The binder, a nanobody, covers a helical surface of an ANTAR domain-containing protein from Sphingomonas, where small hydrophobic side chains lie among polar and charged ones. All structures and binding effects here are inferred by computation, and none has been observed.

Target sequence: MTHYTQADLEMADRHIAEGECHIVQQEALITRLRMHALSTEEAEKLLALFNSTQTGHRAHRVAIAAALEADALSADSDEVAPRFRDDRAP

Starting nanobody: EVQLVESGGGLVQTGDSLRLSCAASGSDFSGLAWAWFRQAPGKQRELVARVTFDGTPRYADFAKVRFTISRDTAKQTVYLQMSSLRPEDTAVYYCAVPYNPNMYWGQGTQVTVSS

Backbone model:
Amino acid sequence: MTHYTQADLEMADRHIAEGECHIVQQEALITRLRMHALSTEEAEKLLALFNSTQTGHRAHRVAIAAALEADALSADSDEVAPRFRDDRAP
Amino acid sequence: EVQLVESGGGLVQTGDSLRLSCAASGSDFSGLAWAWFRQAPGKQRELVARVTFDGTPRYADFAKVRFTISRDTAKQTVYLQMSSLRPEDTAVYYCAVPYNPNMYWGQGTQVTVSS
Repeated sequence: MTHYTQADLEMADRHIAEGECHIVQQEALITRLRMHALSTEEAEKLLALFNSTQTGHRAHRVAIAAALEADALSADSDEVAPRFRDDRAP
Repeated sequence: EVQLVESGGGLVQTGDSLRLSCAASGSDFSGLAWAWFRQAPGKQRELVARVTFDGTPRYADFAKVRFTISRDTAKQTVYLQMSSLRPEDTAVYYCAVPYNPNMYWGQGTQVTVSS
């Protein structure tokens, strides 16, 4: 069961912002390595990881936002919405 | 040592255009990337656009059509041309230069877009 709050949304936004900075920094490093005729292979692998992680962060934010919207709609029912614990991440 | 100074912000109307500038001093930035970020009140800072030293720009989805990043290497200046501005573009806009392990940040320039 996953319960999300506004704080979770803010944390997701923070992760996205941090990831953008990491990607910008990594792209700059790759450019500098090329200017000096140095290998970029390892830096490019890490950039690919940063991009993949960023996709995951954005997907997670979408899930959080959707859950918060669903909670707001169910507020009129005044009932607990039981859900199973989900230990598999999407 | 390194200074980034943004300028060009202000109060404008929906649909207006505005050009932001960021001037750098204190070091040679010719081999570095430049970026614009923005931060609206109560929100996290978000990437708007970036450009590498070779002039290749990349944009966040919301900026792809309406904003253009460019640079003048000789003046050590980067620009953000913003068109078709909307109230949701209201934010403090920050210039940034990645310099591993740090990001150098300007102090920001306020852009306010009224209805």

Residues are numbered sequentially along each chain, without an antibody numbering scheme. Each step mutates the parent sequence, the best design so far, and is compared with it.

Q: Would dropping T52L from the panel mean missing a better binder?

A: Yes, it is predicted to bind far better. In CDR2, Thr52 only grazes the target's Thr31, whereas Leu52 rests against the target's Glu27. The longer, nonpolar side chain probably covers the carbon stem of that glutamate. T52L enters the parent sequence.

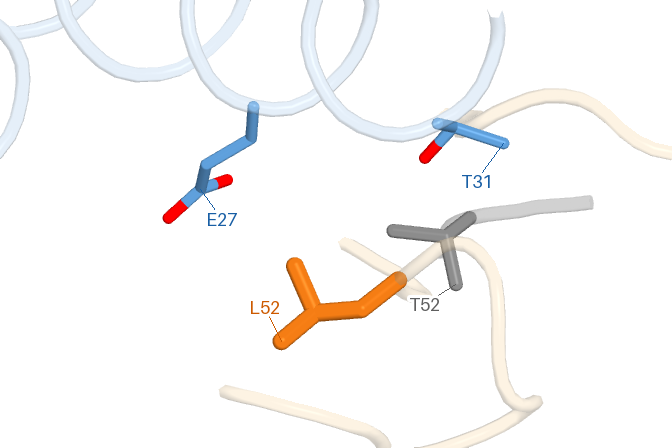
T52L beside target Glu27 and Thr31, with the old side chain gray, the new one orange and target residues blue. Only one of the repeated predictions is pictured each time, with dashes for its possible hydrogen bonds; the text counts only contacts that most of the models share.

Q: Would P98K+Y99M+N100S disrupt binding to the target?

A: Yes, predicted binding is severely disrupted, and no reliable complex emerges. Within the parent's CDR3, Pro98 sits against target Val24, Gln25 and Ala28, while Tyr99 and Asn100 only brush target Arg32 and Leu29. Lysine on that largely nonpolar patch is a plausible culprit, though the mutations are not separated.

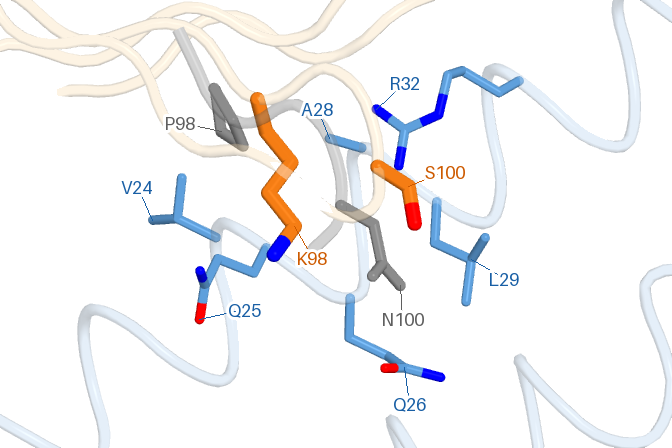
P98K and N100S laid onto the earlier design's pose, near target Val24, Gln25, Ala28 and Leu29.

Q: Does the P98E+P101F variant enhance binding?

A: No, modelled binding falls sharply, again without a dependable pose. Pro101 in CDR3 has only marginal contact with target Gln25. Glutamate may suit the patch beneath Pro98 poorly, and removing both prolines may loosen the loop.

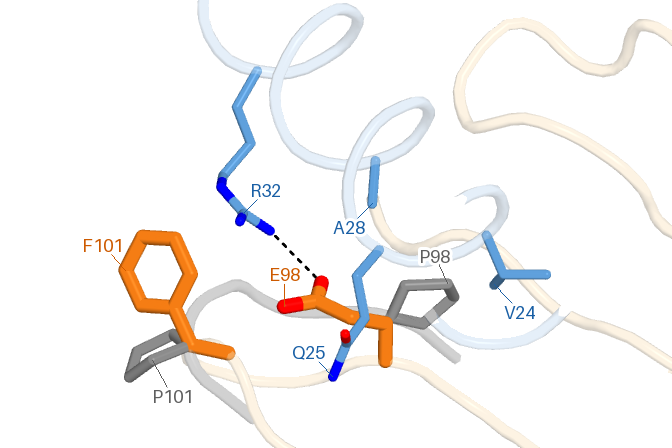
P98E+P101F near target Val24, Gln25 and Ala28.

Q: Give a verdict on L32W+P98Y: tighter, looser, or the same binding?

A: Much looser, by prediction. The parent's Leu32, in CDR1, leans on target Arg32, and Pro98 covers its usual patch, but the variant cannot be placed with confidence. Either aromatic ring could crowd the helix.

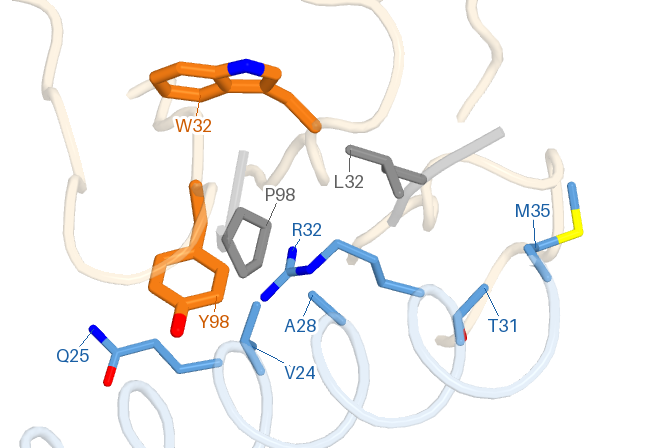
L32W+P98Y near target Val24, Ala28, Thr31 and Arg32.

Q: If L52S+F53K leaves the panel, is a better binder lost?

A: No, predicted binding declines steeply, with no trustworthy docking. In the parent's CDR2, Leu52 meets target Glu27 and Phe53 meets target Thr31 and Arg34. The mutations remove nonpolar surface and bring a positive charge near Arg34, both plausible penalties.

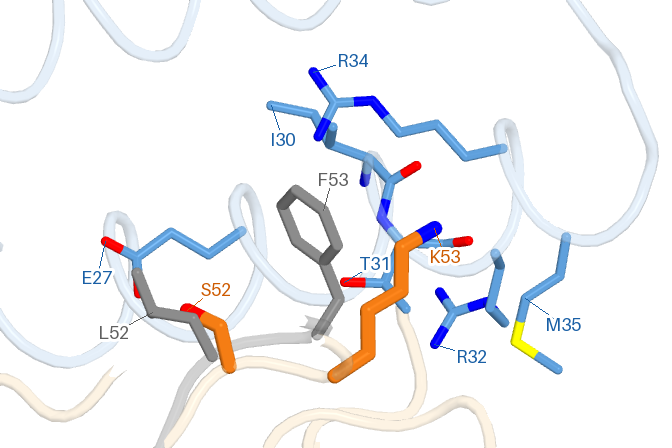
L52S+F53K laid onto the earlier design's pose, near target Glu27, Thr31 and Arg34.

Q: Would F53R+N100A disrupt binding?

A: Yes, the predicted loss is large, and the binder's placement becomes uncertain. Asn100 has little contact to lose, so suspicion falls on replacing the Phe53 ring with another cation near target Arg34.

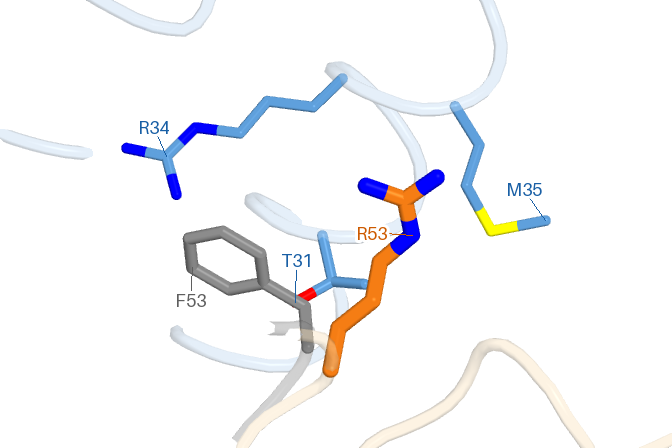
F53R near target Thr31, Arg34 and Met35.

Q: Does F53W+Y99W+P101L enhance binding?

A: No, it greatly reduces computed binding. Trp53 keeps target Thr31 but loses Arg34, Trp99 finds no lasting partner, and Leu101, like the proline, only skims target Gln25. The binder's Ala33 and Leu47 also lose target Ala28 and Val24, respectively. The added bulk may shift the whole binder.

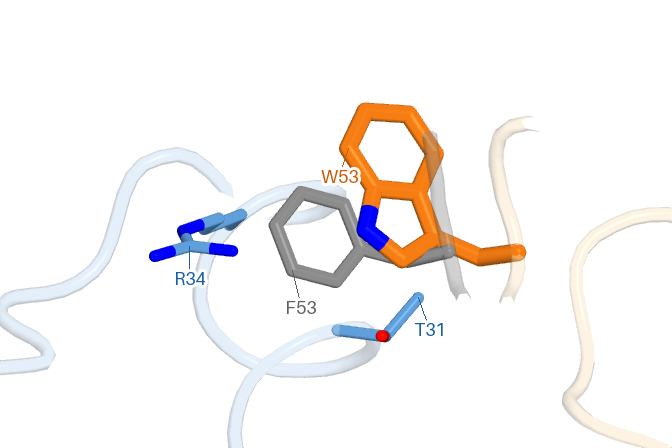
F53W beside target Thr31 and Arg34.

Q: Is binding with P98T tighter, looser, or the same?

A: Looser, in the prediction. Thr98 touches the same target residues as Pro98, namely Val24, Gln25 and Ala28, so the contacts do not explain the loss. Proline's rigid ring may help hold CDR3 in shape.

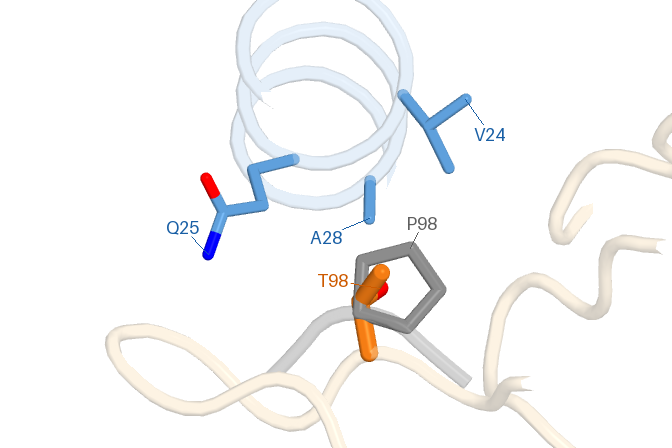
P98T against target Val24, Gln25 and Ala28.

Q: Would discarding L32W+A33V+M103I mean missing a better binder?

A: Yes, its predicted binding is better. In CDR1, Val33 keeps alanine's contact with target Ala28 and adds Glu27, while Trp32 trades leucine's contact with target Arg32 for a light touch on Thr31 and Met35. In CDR3, Ile103 retains methionine's contacts with target Cys21 and Gln25 but not Val24, and framework Trp105 loses Cys21. Valine may fill space better, but no mutation can be credited alone. All three join the parent sequence.

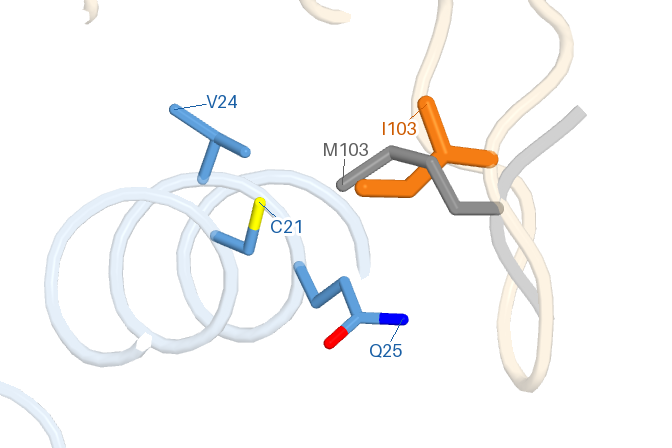
M103I beside target Cys21, Val24 and Gln25.

Q: Would P98Y on its own disrupt binding?

A: Yes, modelled binding suffers badly. Tyr98 keeps target Val24 and Gln25 but loses Ala28. The binder's Ile103 leaves target Cys21 and Gln25, and its Val33 leaves Glu27. New contacts, including a salt bridge from binder Arg58 to Glu27 and a backbone hydrogen bond between binder Asn100 and target Arg32, do not compensate. The ring seems to force a different fit.

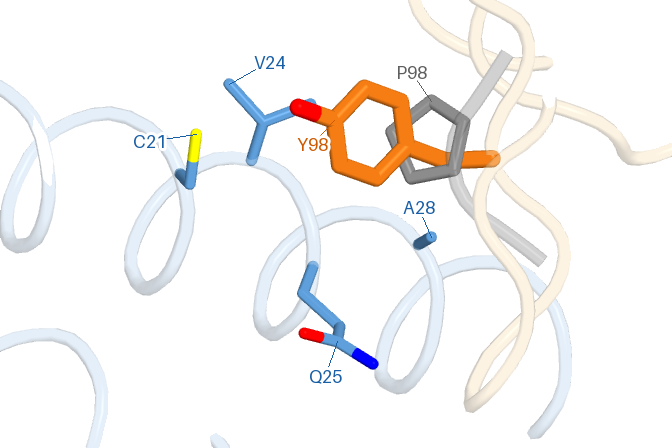
P98Y near target Cys21, Val24, Gln25 and Ala28.

Q: Does F53R alone enhance binding?

A: No, predicted binding drops drastically, leaving no credible pose. This isolates the exchange of the ring lying on target Thr31 and Arg34 for a cation. Lost packing and charge repulsion would both also fit the earlier lysine and arginine variants.

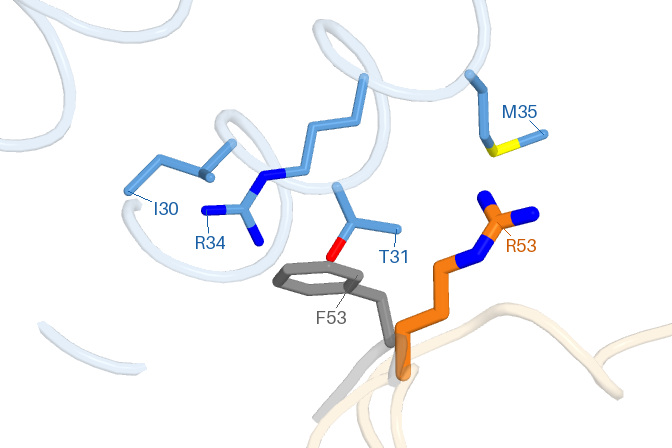
F53R near target Thr31, Arg34 and Met35.

Q: What is the verdict on Y99D: tighter, looser, or the same?

A: Tighter, as computed. Tyr99 has no persistent partner in this parent, whereas Asp99 forms a salt bridge with target Arg32, the likely source of the gain. Binder Gln44 also picks up target Ala17, and Asn100 picks up Gln25. Y99D is carried forward.

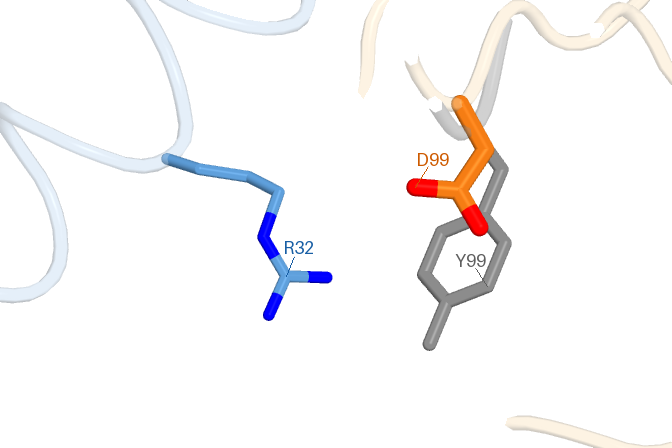
Y99D beside target Arg32.

Q: Would leaving out N102R cost us a better binder?

A: No, it is predicted to bind about the same. At this CDR3 position, asparagine and arginine both just graze target Gln25, so the charge appears to find no use. Binder Trp32 settles onto target Met35 without evident benefit. The parent sequence stands.

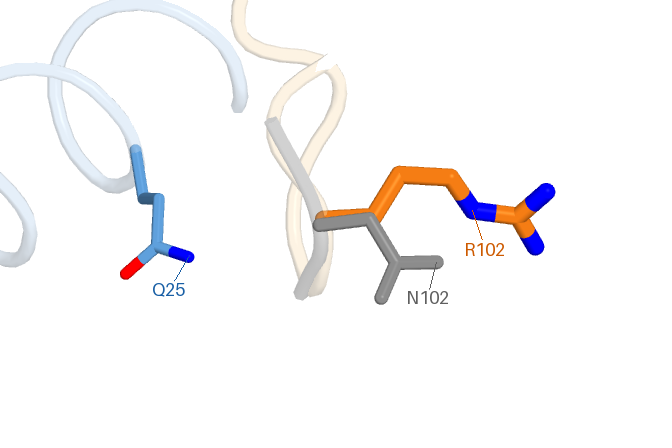
N102R near target Gln25.

Q: Would F53W by itself disrupt binding?

A: No, predicted binding looks undisturbed. Tryptophan lies against target Thr31 and Arg34 just as phenylalanine does, suggesting that either ring serves. The earlier loss with F53W+Y99W+P101L may therefore reflect the other mutations or the different parent. Phe53 stays.

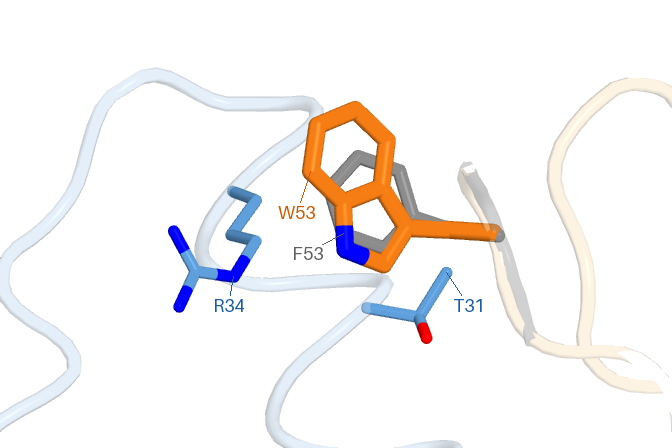
F53W against target Thr31 and Arg34.

Q: Does the R50H variant enhance binding?

A: No, it reduces modelled binding greatly. Arg50 in CDR2 forms a salt bridge with target Glu27. Histidine, shorter and mostly neutral, touches Glu27 and Val24 but loses that bridge, which probably explains the decline. Binder Phe37 gains target Cys21, while Gln44 loses Ala17 and Phe53 loses Arg34.

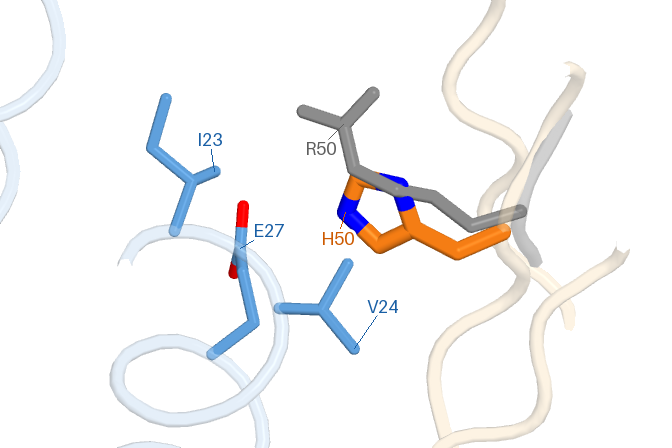
R50H near target Ile23, Val24 and Glu27.

Q: Give a verdict on S30K+P98L: tighter, looser, or the same?

A: Far looser, according to the prediction. In CDR1, Lys30 rests on target Met35, which serine only brushes. Leu98 keeps target Val24 but exchanges Ala28 for Gln25. Elsewhere, binder Val33 loses target Glu27 and Gln44 loses Ala17, although Arg58 bridges to Glu27 and other packing appears. Earlier steps make the missing proline the likelier cause.

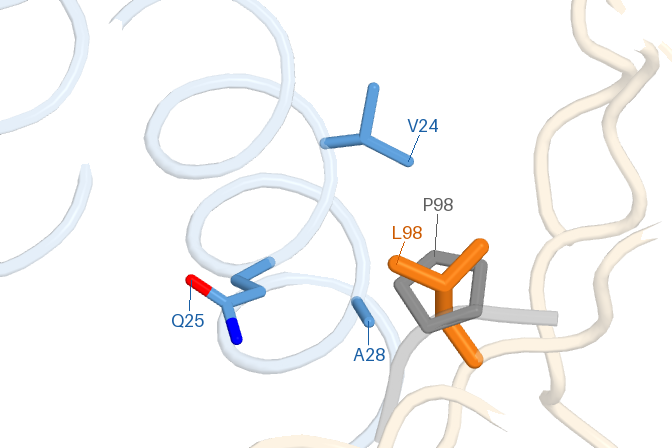
P98L near target Val24, Gln25 and Ala28.

Q: Would dropping S30E+N100S mean missing a better binder?

A: Yes, binding is predicted to improve. Neither new side chain holds a stable contact, so Ser30's light touch on target Met35 and Asn100's contacts with target Gln25 and Leu29 disappear. Binder Trp32 now lies across target Ala28, Thr31 and Arg32, while Leu52 loses Glu27, Phe53 loses Thr31 and Gln44 loses Ala17. The benefit may be indirect, through reseating of the loops. Both mutations enter the parent sequence.

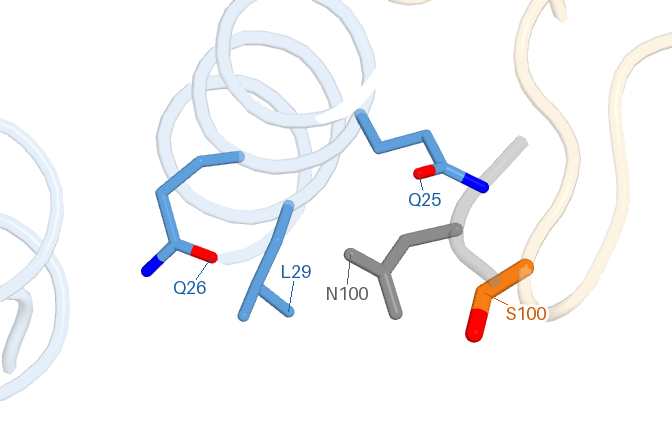
N100S near target Gln25, Gln26 and Leu29.

Q: Would W32A+P101Q+N102S disrupt binding?

A: No, computed binding is about the same. Ala32 keeps target Ala28, Thr31 and Arg32 but gives up tryptophan's reach to Met35 and His36. A backbone hydrogen bond to target Gln25 passes from Pro101 to Ser102. The large ring seems dispensable in this combination, and the parent sequence stands.

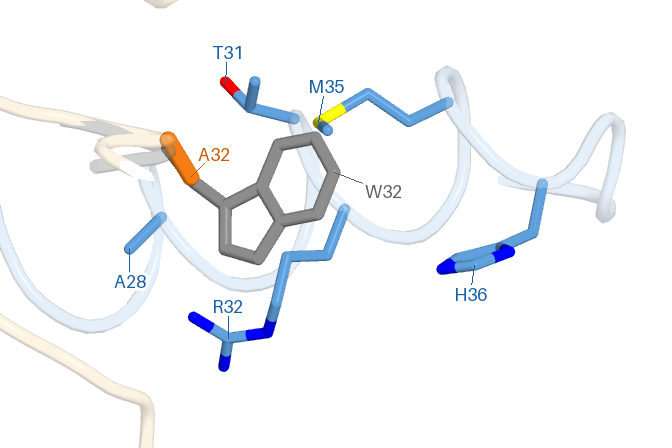
W32A beside target Ala28, Thr31, Arg32, Met35 and His36.

The best design overall carries S30E+L32W+A33V+T52L+Y99D+M103I+N100S. It is predicted to bind far better than the start, with a confidently modelled interface.

Final sequence: EVQLVESGGGLVQTGDSLRLSCAASGSDFEGWVWAWFRQAPGKQRELVARVLFDGTPRYADFAKVRFTISRDTAKQTVYLQMSSLRPEDTAVYYCAVPDSPNIYWGQGTQVTVSS

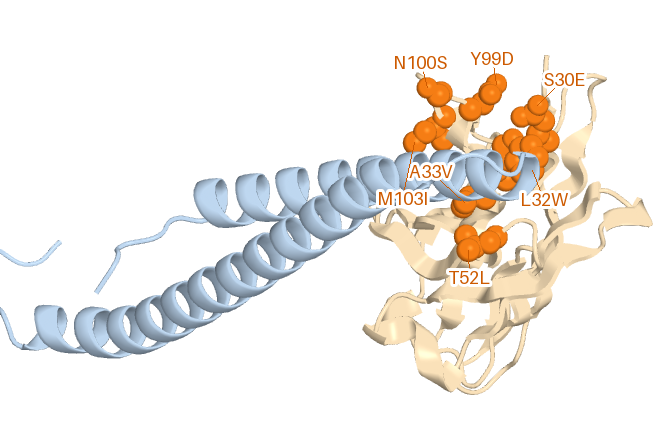
The whole final complex, with the target pale blue, the binder pale orange and side chains that differ from the start as orange spheres.

Against this target, the predictions favor a compact, rigid Pro98 over target Val24, Gln25 and Ala28, since every variant replacing it fares worse. They favor Arg50 paired with target Glu27, which the binder's Arg58 also bridges in the final model, and an aromatic ring at binder position 53, near target Thr31, Arg34 and Met35. Leucine at 52 and aspartate at 99 each help in isolation, although neither keeps its initial contact as a clear feature of the final interface.

Nonpolar Trp32, Val33 and Ile103 are favored as a group, and framework Phe37, Gln44 and Leu47 extend the binder's coverage toward target Asp13, Arg14, Glu20 and Cys21. Binder position 102 appears tolerant. The changes to avoid, on these predictions, are replacing Pro98, putting a positive charge at 53 and giving up the salt bridge from Arg50.